The target is a glutaredoxin-like domain (DUF836) from Psychrobacter. The site considered here is a patch of helices and loops where acidic side chains lie beside hydrophobic ones.

Target sequence: MTDITTTRQLIMQQAQLKLDSDNAEKTWFLLGTVGCHLCDEAENTLRLFSSVTATAIEKVDIADFDEDFMMQFATIIPVVLTPTQQINHPFSVVDLMAWQ

The binder is an antibody Fv, starting from these heavy and light variable domains: VH: QVQLVQSGAEVKKPGSSVKVSCKASGYTSTVLRIHWVRQAPGQGLEWMGIIRISDGKTYYNQRFKGRVTITADESTSTAYMELSSLRSEDTAVYYCARMKGSNFALAYWGQGTLVTVSS VL: DIVMTQTPLSLSVTPGQPASISCRSSQSLLARNGITFLHWYLQKPGQSPQLLIYKGSDRASGVPDRFSGSGSGTDFTLKISRVEAEDVGVYYCMQMLELPYTFGQGTKLEIK

Computed backbone of the complex, before any changes:
Amino acid sequence: MTDITTTRQLIMQQAQLKLDSDNAEKTWFLLGTVGCHLCDEAENTLRLFSSVTATAIEKVDIADFDEDFMMQFATIIPVVLTPTQQINHPFSVVDLMAWQ
Amino acid sequence: QVQLVQSGAEVKKPGSSVKVSCKASGYTSTVLRIHWVRQAPGQGLEWMGIIRISDGKTYYNQRFKGRVTITADESTSTAYMELSSLRSEDTAVYYCARMKGSNFALAYWGQGTLVTVSS
Amino acid sequence: DIVMTQTPLSLSVTPGQPASISCRSSQSLLARNGITFLHWYLQKPGQSPQLLIYKGSDRASGVPDRFSGSGSGTDFTLKISRVEAEDVGVYYCMQMLELPYTFGQGTKLEIK
């Protein structure tokens, strides 16, 4: 299994995130891409979750990454990466709250 | 701008080997995979294998296992495809290709290298 | 291996008329997330293949809107609404869902 810490580090490095270092380690990433119908649904779910919990959410387009990274996720997105967990679709707001 | 430039045409005798090069430019080298595809005269496209430039990790189409060796030189962003024990049916144009991430498709193709195997 | 089957293998079209090419896969190319891993290429005489349609229906940059792709799971169609002389060549479908990646046999399009 790819270590989630390593995966999160690649995301932060590649995206040259606008996140300050204080928030980067607490941010939940929503992995997706254009043309992924479930990714649009997941974004709505995450926005609702964020509105209740104040969790920082950042969308990550896997197409911005190298082929190895992108193909790892291409068939399983949408995927949520918390600081400690990978949560694969399907998930609900209730499911996400259980993983806080 | 992404470019893939291949080595020139070659004429080989049966039983020998050929090594075709593919130099990639116009991108960051840390994320490069190169695919190899061949096309015999008047025939369709056939996917041969793939290499990740950064660490040389490969996957080969089972059809070519044992005769094809794909290698890479990360410092020059160049992939190589070597086909051994050549037969006349290996006469083909050999292409290298690269995926465009936003398409999930092989969007960038080399110009092709004609390899002719004749006695 | 996923087998890709194209029909017809050859097509002769009067300029200005429509053309349609079918591609069938031995298993679904539609992932659960809605992404279709089916692509179409045109190889013009003497040239490398060029990407026309990706993800089943999306046109690559610079491809005229007379080209369109459609299809479901295992059955895909490439349509050219009005064939022009520059459209001559061999058309291929390709799956990139799982290794080894595979192409259809090709459809040669000629002008009558």

The site takes in much of the target's stretch from I62 to I77, along with T33, V34, G35 and L38. Target residues carry no prefix, while antibody residues are marked H: for the heavy chain and L: for the light chain. Numbering is sequential along each chain and follows no antibody scheme. Every structure and outcome described here is computed, and none rests on a binding measurement. Each step makes one replacement in the running best, initially the starting design, and is judged against it.

## Step 1: L:N33Y

Replacing the asparagine in CDR-L1 with tyrosine, L:N33Y, is predicted to diminish binding. A small amide gives way to a large aromatic ring, but neither the starting design nor the variant can be placed reliably on the target, so there are no contacts to explain the result. The starting design remains the running best.

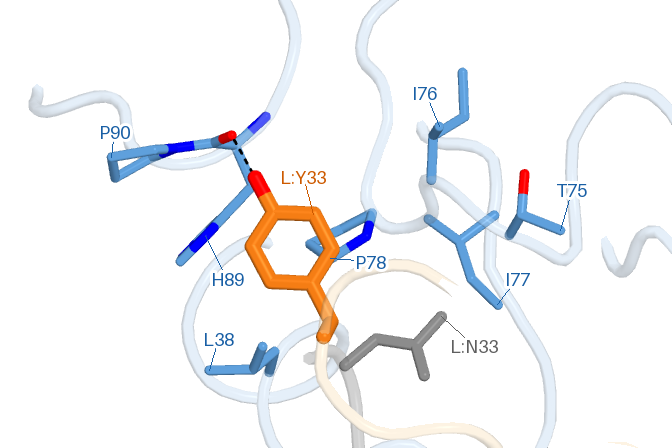
L:N33Y is shown with the old side chain in gray, the new one in orange, and target residues, including T75, I76 and I77, in blue. Dashes in these pictures mark polar contacts in a single prediction; the discussion ignores those that don't recur across predictions.

## Step 2: H:V31K

With H:V31K in CDR-H1, predicted affinity is higher. The valine version has no well-defined position on the target, whereas the lysine version settles into one, with H:K31 lying against D66. Lysine is long, flexible and positively charged, which plausibly suits a stretch containing D64, D66, E67 and D68. The modelled contact is packing rather than a salt bridge, so a benefit from charge is an inference. H:V31K is carried forward.

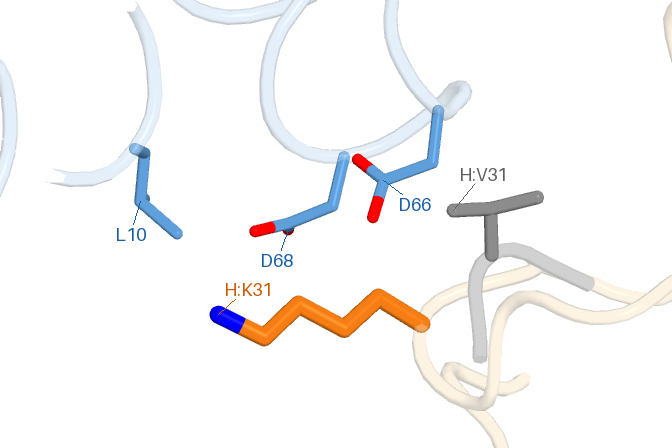
H:V31K is shown with target residues L10, D66 and D68.

## Step 3: L:N33Y

L:N33Y, now made in the design carrying H:K31, is predicted to diminish binding sharply. In the running best, L:N33 rests against C36 and I77, hydrogen bonds to the backbone of A74 and I77, and shares a backbone-to-backbone hydrogen bond with target H37. With tyrosine, the arrangement of the complex becomes uncertain. A short amide can both donate and accept hydrogen bonds close to a main chain, and the much longer tyrosine probably cannot reproduce that geometry. Asparagine stays.

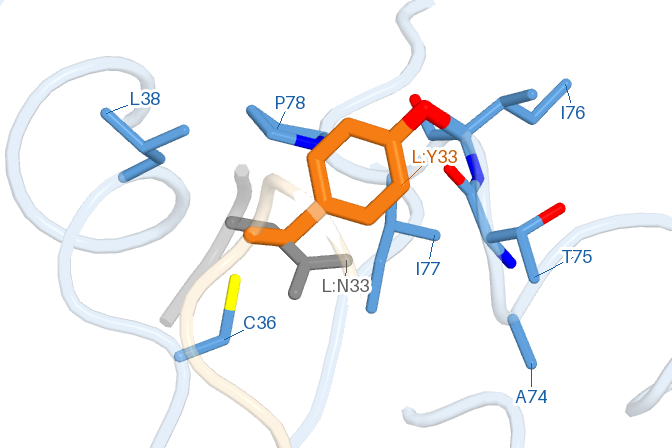
L:N33Y appears among target residues including C36, A74, T75 and I77.

## Step 4: H:F104L

Predicted affinity is lower after H:F104L in CDR-H3. The phenylalanine sits against T33, M70 and A74, a largely nonpolar surface, while the leucine variant yields no dependable model of the complex. Leucine is also hydrophobic, so the result suggests that the size or flat shape of the ring matters too. The running best is unchanged.

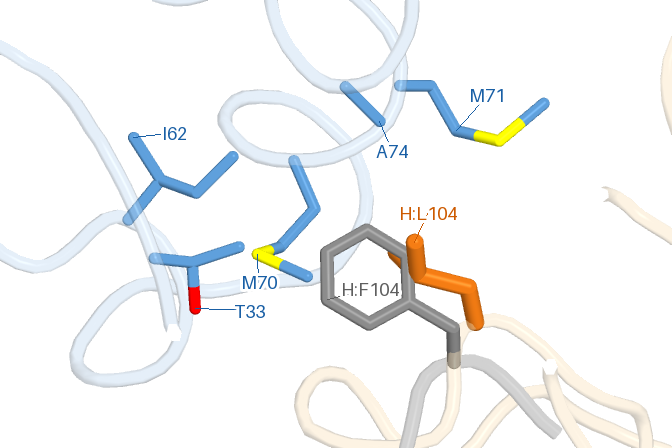
H:F104L is drawn with target residues T33, I62, M70, M71 and A74.

## Step 5: L:N33H

The CDR-L1 replacement L:N33H gives much lower predicted affinity. Asparagine hydrogen bonds to the backbone of A74 and I77, but with histidine the antibody has no clear placement. Histidine can donate and accept hydrogen bonds, yet it holds those groups on a bulkier, rigid ring. Taken with the tyrosine result, this suggests that the position needs a compact shape as well as polarity. The replacement is dropped.

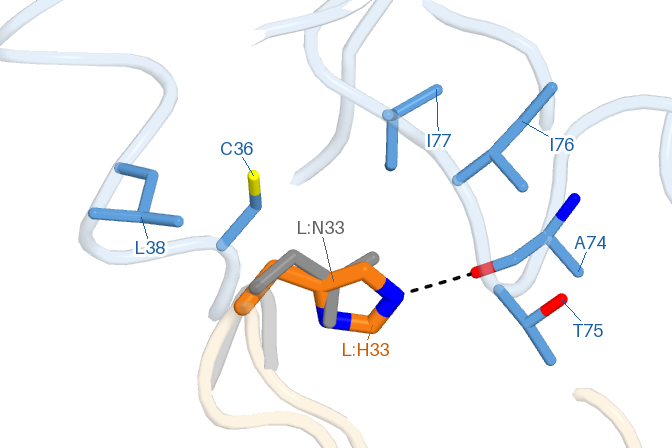
L:N33H is shown beside target residues including C36, A74, T75 and I77.

## Step 6: H:R33S

H:R33S, in CDR-H1, is predicted to boost binding. The arginine lies against E67 and forms a salt bridge with D68. Serine gives up that salt bridge but keeps the contact with E67, and nearby H:H35 now presses against E67 as well.

One reading is that the smaller side chain lets the glutamate sit more snugly against the histidine. Even facing an acidic surface, a positive residue may cost more in fit than it returns in attraction. H:R33S joins H:V31K in the running best.

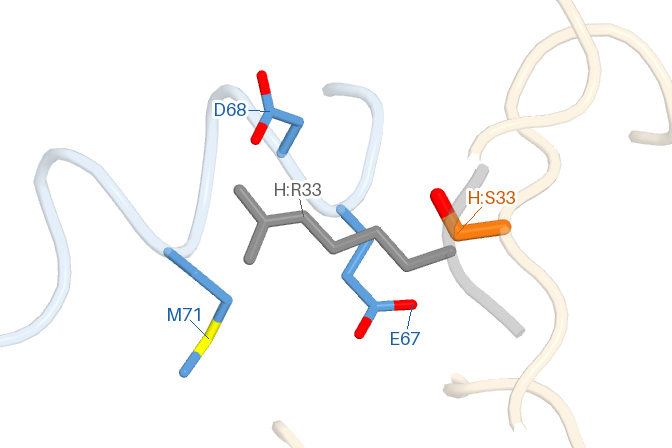
H:R33S is shown with target residues E67, D68 and M71.

## Step 7: H:F104V

With H:F104V, predicted affinity is far lower. In the current running best, this CDR-H3 phenylalanine contacts T33, I62, M70 and A74; with valine, no binding arrangement can be trusted. Valine is short and branches close to the backbone, so it probably cannot span the surface that the ring covers. Phenylalanine is retained.

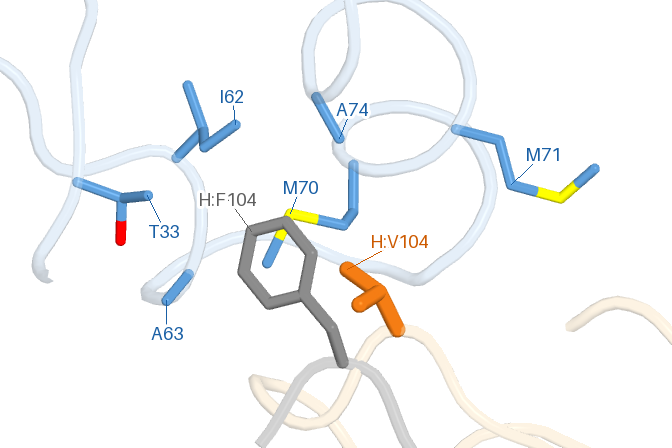
H:F104V appears with target residues including T33, I62, M70 and A74.

## Step 8: L:L97N

L:L97N in CDR-L3 is predicted to diminish binding greatly. The leucine only grazes T75, yet the asparagine variant cannot be positioned with any certainty. So slight a contact does not explain so large an effect. Leucine may help support the neighbouring antibody loops in a way that a polar residue cannot, though this is conjecture. The running best keeps leucine.

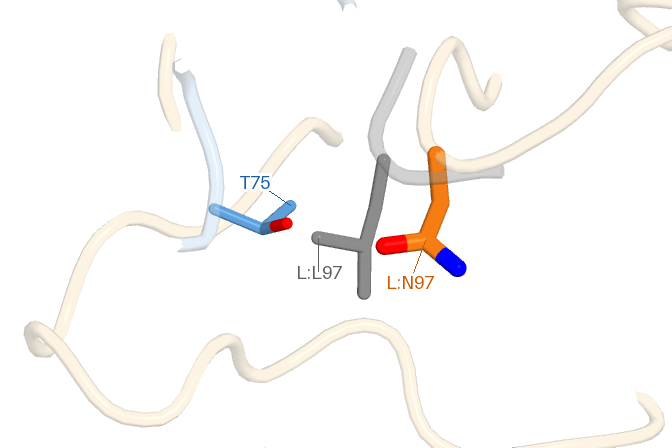
L:L97N is drawn next to target residue T75.

## Step 9: L:F37N

Much lower predicted affinity follows L:F37N in CDR-L1. The phenylalanine lies across M71, A74 and T75, adjoining the surface covered by H:F104. With asparagine, the model no longer settles on a defined complex. A small polar amide is probably a poor substitute for a broad ring against the methionine side chain and the methyl groups of alanine and threonine. The replacement is not kept.

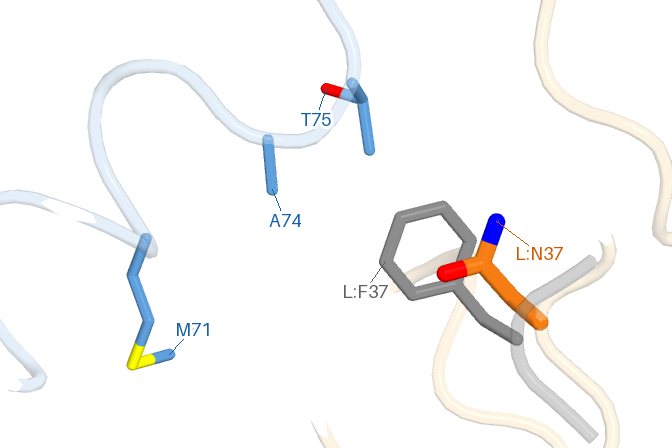
L:F37N is shown with target residues M71, A74 and T75.

## Step 10: H:F104T

Threonine in CDR-H3, H:F104T, is predicted to diminish binding severely. Where phenylalanine meets T33, I62, M70 and A74, the variant offers no reliable contacts to inspect. Threonine has roughly the shape of valine and brings a hydroxyl to a mostly nonpolar patch. Leucine, valine and threonine all fall short, which is consistent with a need for reach and a broad hydrophobic face. H:F104 stays.

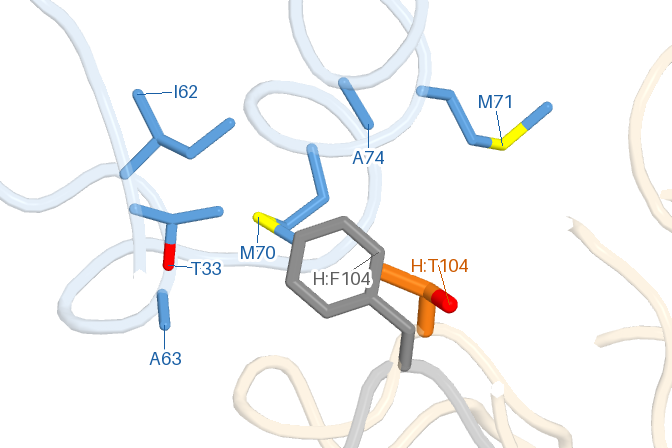
H:F104T is drawn among target residues including T33, I62, M70 and A74.

## Step 11: H:S102M

Predicted affinity is far lower with H:S102M, also in CDR-H3. The serine makes only glancing contact with A63, and the methionine variant has no convincing placement on the target. A light contact need not mean that there is room to grow: the longer side chain may crowd the target or alter the loop that presents H:F104. The contacts cannot distinguish these possibilities. Serine remains.

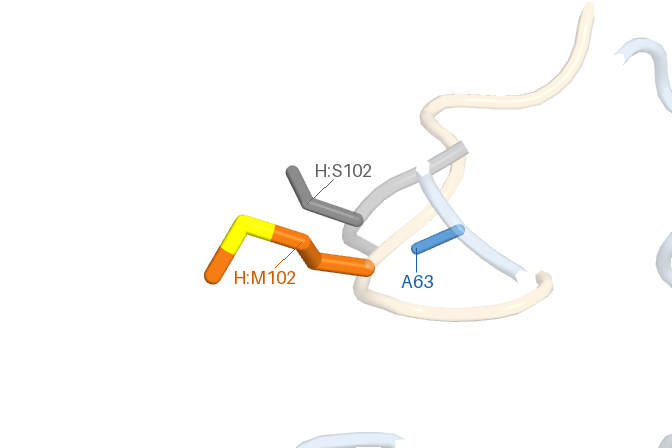
H:S102M is shown beside target residue A63.

## Step 12: H:H35Y

H:H35Y in CDR-H1 is predicted to diminish binding substantially. Histidine both hydrogen bonds to E67 and fits closely against it, whereas tyrosine keeps only the hydrogen bond. Elsewhere, H:Y59 gains a hydrogen bond to D68, and L:N33 loses its backbone hydrogen bond with target H37.

Changes in both antibody chains suggest that the longer side chain shifts how the target is seated. Preserving a hydrogen bond, in other words, does not ensure that the fit around it survives. The running best keeps histidine.

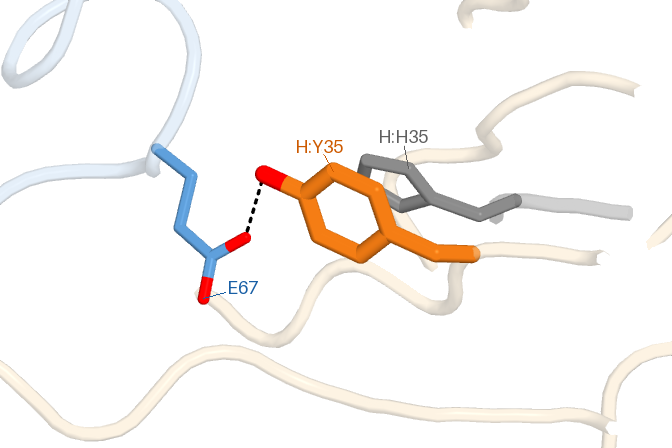
H:H35Y is drawn with target residue E67.

## Step 13: L:L99K

After L:L99K in CDR-L3, predicted affinity is higher. Neither leucine nor lysine makes a persistent contact with the target, and the differences appear elsewhere. H:R52 gains packing and a salt bridge with D66 while giving up its packing against D68, and H:F104 gains contact with M71. L:N33 loses its contact with C36 and its backbone hydrogen bond with target H37.

The effect seems indirect, perhaps arising from added positive charge near an acidic site or from a small adjustment of the loops. It also suggests that losing the bond to target H37 is not enough to account for step 12. L:L99K is carried forward with H:V31K and H:R33S.

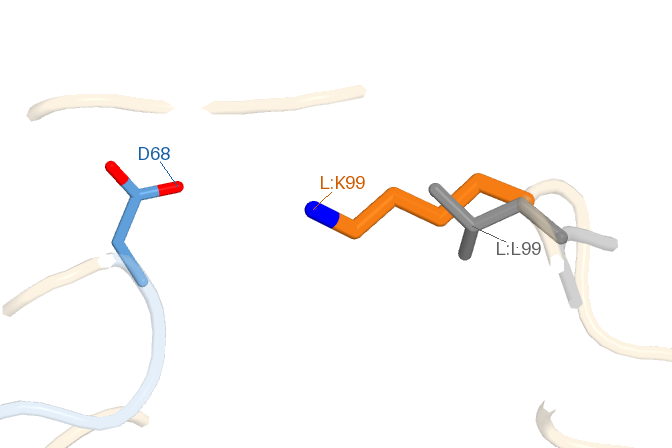
L:L99K is shown with target residue D68.

## Step 14: H:R52K

H:R52K in CDR-H2 leaves predicted affinity about the same. Arginine lies against D66 and forms salt bridges with D66 and D68. Lysine keeps the interactions with D66 but lacks the bridge to D68. That bridge appears to add little here, and either positive side chain seems able to serve D66. With no clear gain, the running best retains arginine.

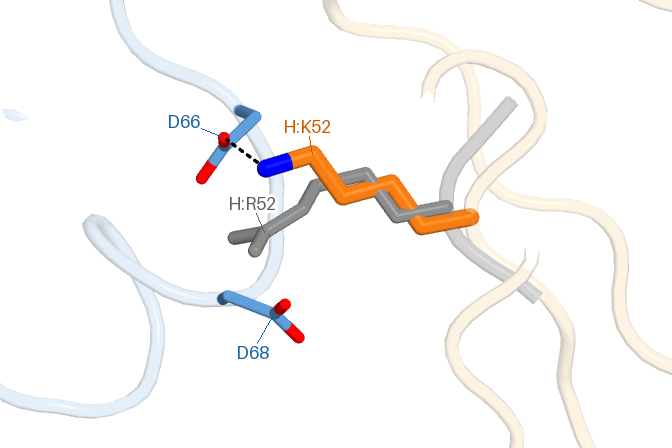
H:R52K appears with target residues D66 and D68.

## Step 15: L:Y101T

Predicted binding is essentially unchanged by L:Y101T in CDR-L3. Tyrosine just brushes M71, and threonine has no lasting contact with the target. Unlike the rings of H:F104 and L:F37, this one seems to contribute little to the interface. The running best stays as it is.

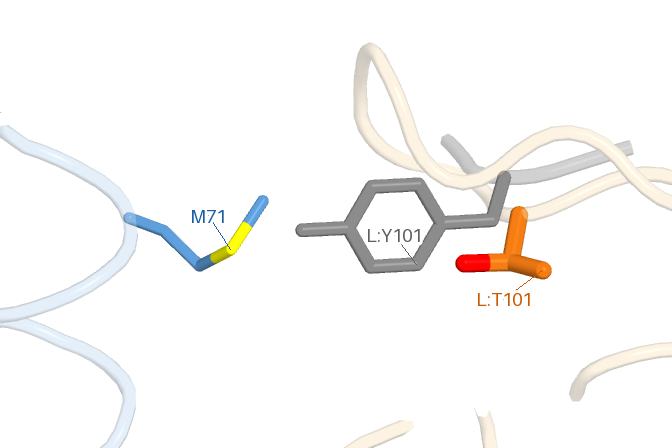
L:Y101T is drawn beside target residue M71.

## The resulting design

The best design overall is H:V31K/H:R33S/L:L99K. Its predicted affinity is far higher than that of the starting design, although confidence in the modelled interface is only moderate.

Its sequences are: VH: QVQLVQSGAEVKKPGSSVKVSCKASGYTSTKLSIHWVRQAPGQGLEWMGIIRISDGKTYYNQRFKGRVTITADESTSTAYMELSSLRSEDTAVYYCARMKGSNFALAYWGQGTLVTVSS VL: DIVMTQTPLSLSVTPGQPASISCRSSQSLLARNGITFLHWYLQKPGQSPQLLIYKGSDRASGVPDRFSGSGSGTDFTLKISRVEAEDVGVYYCMQMLEKPYTFGQGTKLEIK

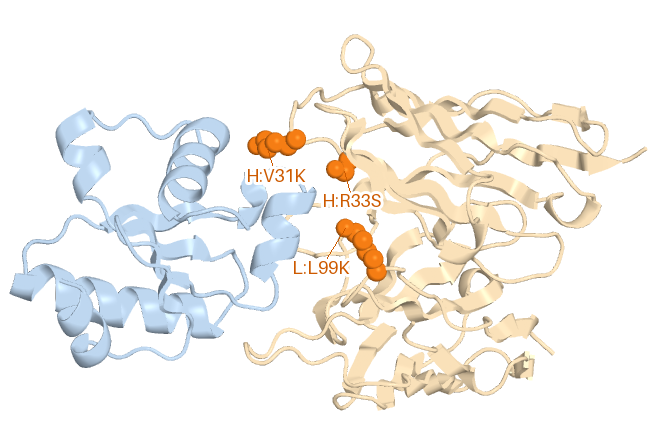
The whole complex is shown with the target in pale blue, the antibody in pale orange, and the side chains of H:V31K/H:R33S/L:L99K as orange spheres.

## What this target wants from a binder

Along the acidic stretch from D64 to D68, the predictions favor well-placed positive side chains. H:K31 lies along D64, F65 and D66 and hydrogen bonds to the D64 backbone. H:R52 pairs with D66 and D68, though lysine does about as well, and H:K57, which is never varied, pairs with D68. Around E67, fit seems to outweigh charge: serine is preferred to arginine at H:33, and histidine to tyrosine at H:35. Lysine is also favored over leucine at L:99, without a steady contact of its own.

On the largely hydrophobic surface of I62, M70, M71, A74 and T75, the predictions favor the aromatic rings of H:F104 and L:F37. The untested H:M99 lies alongside them against E67, M70 and M71. The target backbone at A74, T75 and I77 is best met, among the residues tried, by the compact amide of L:N33.

The predictions argue against rings at L:33, smaller or polar substitutes for the two phenylalanines, and added bulk at H:35 or H:102. They also favor keeping leucine over asparagine at L:97, a reminder that a residue with little target contact is not always free to change.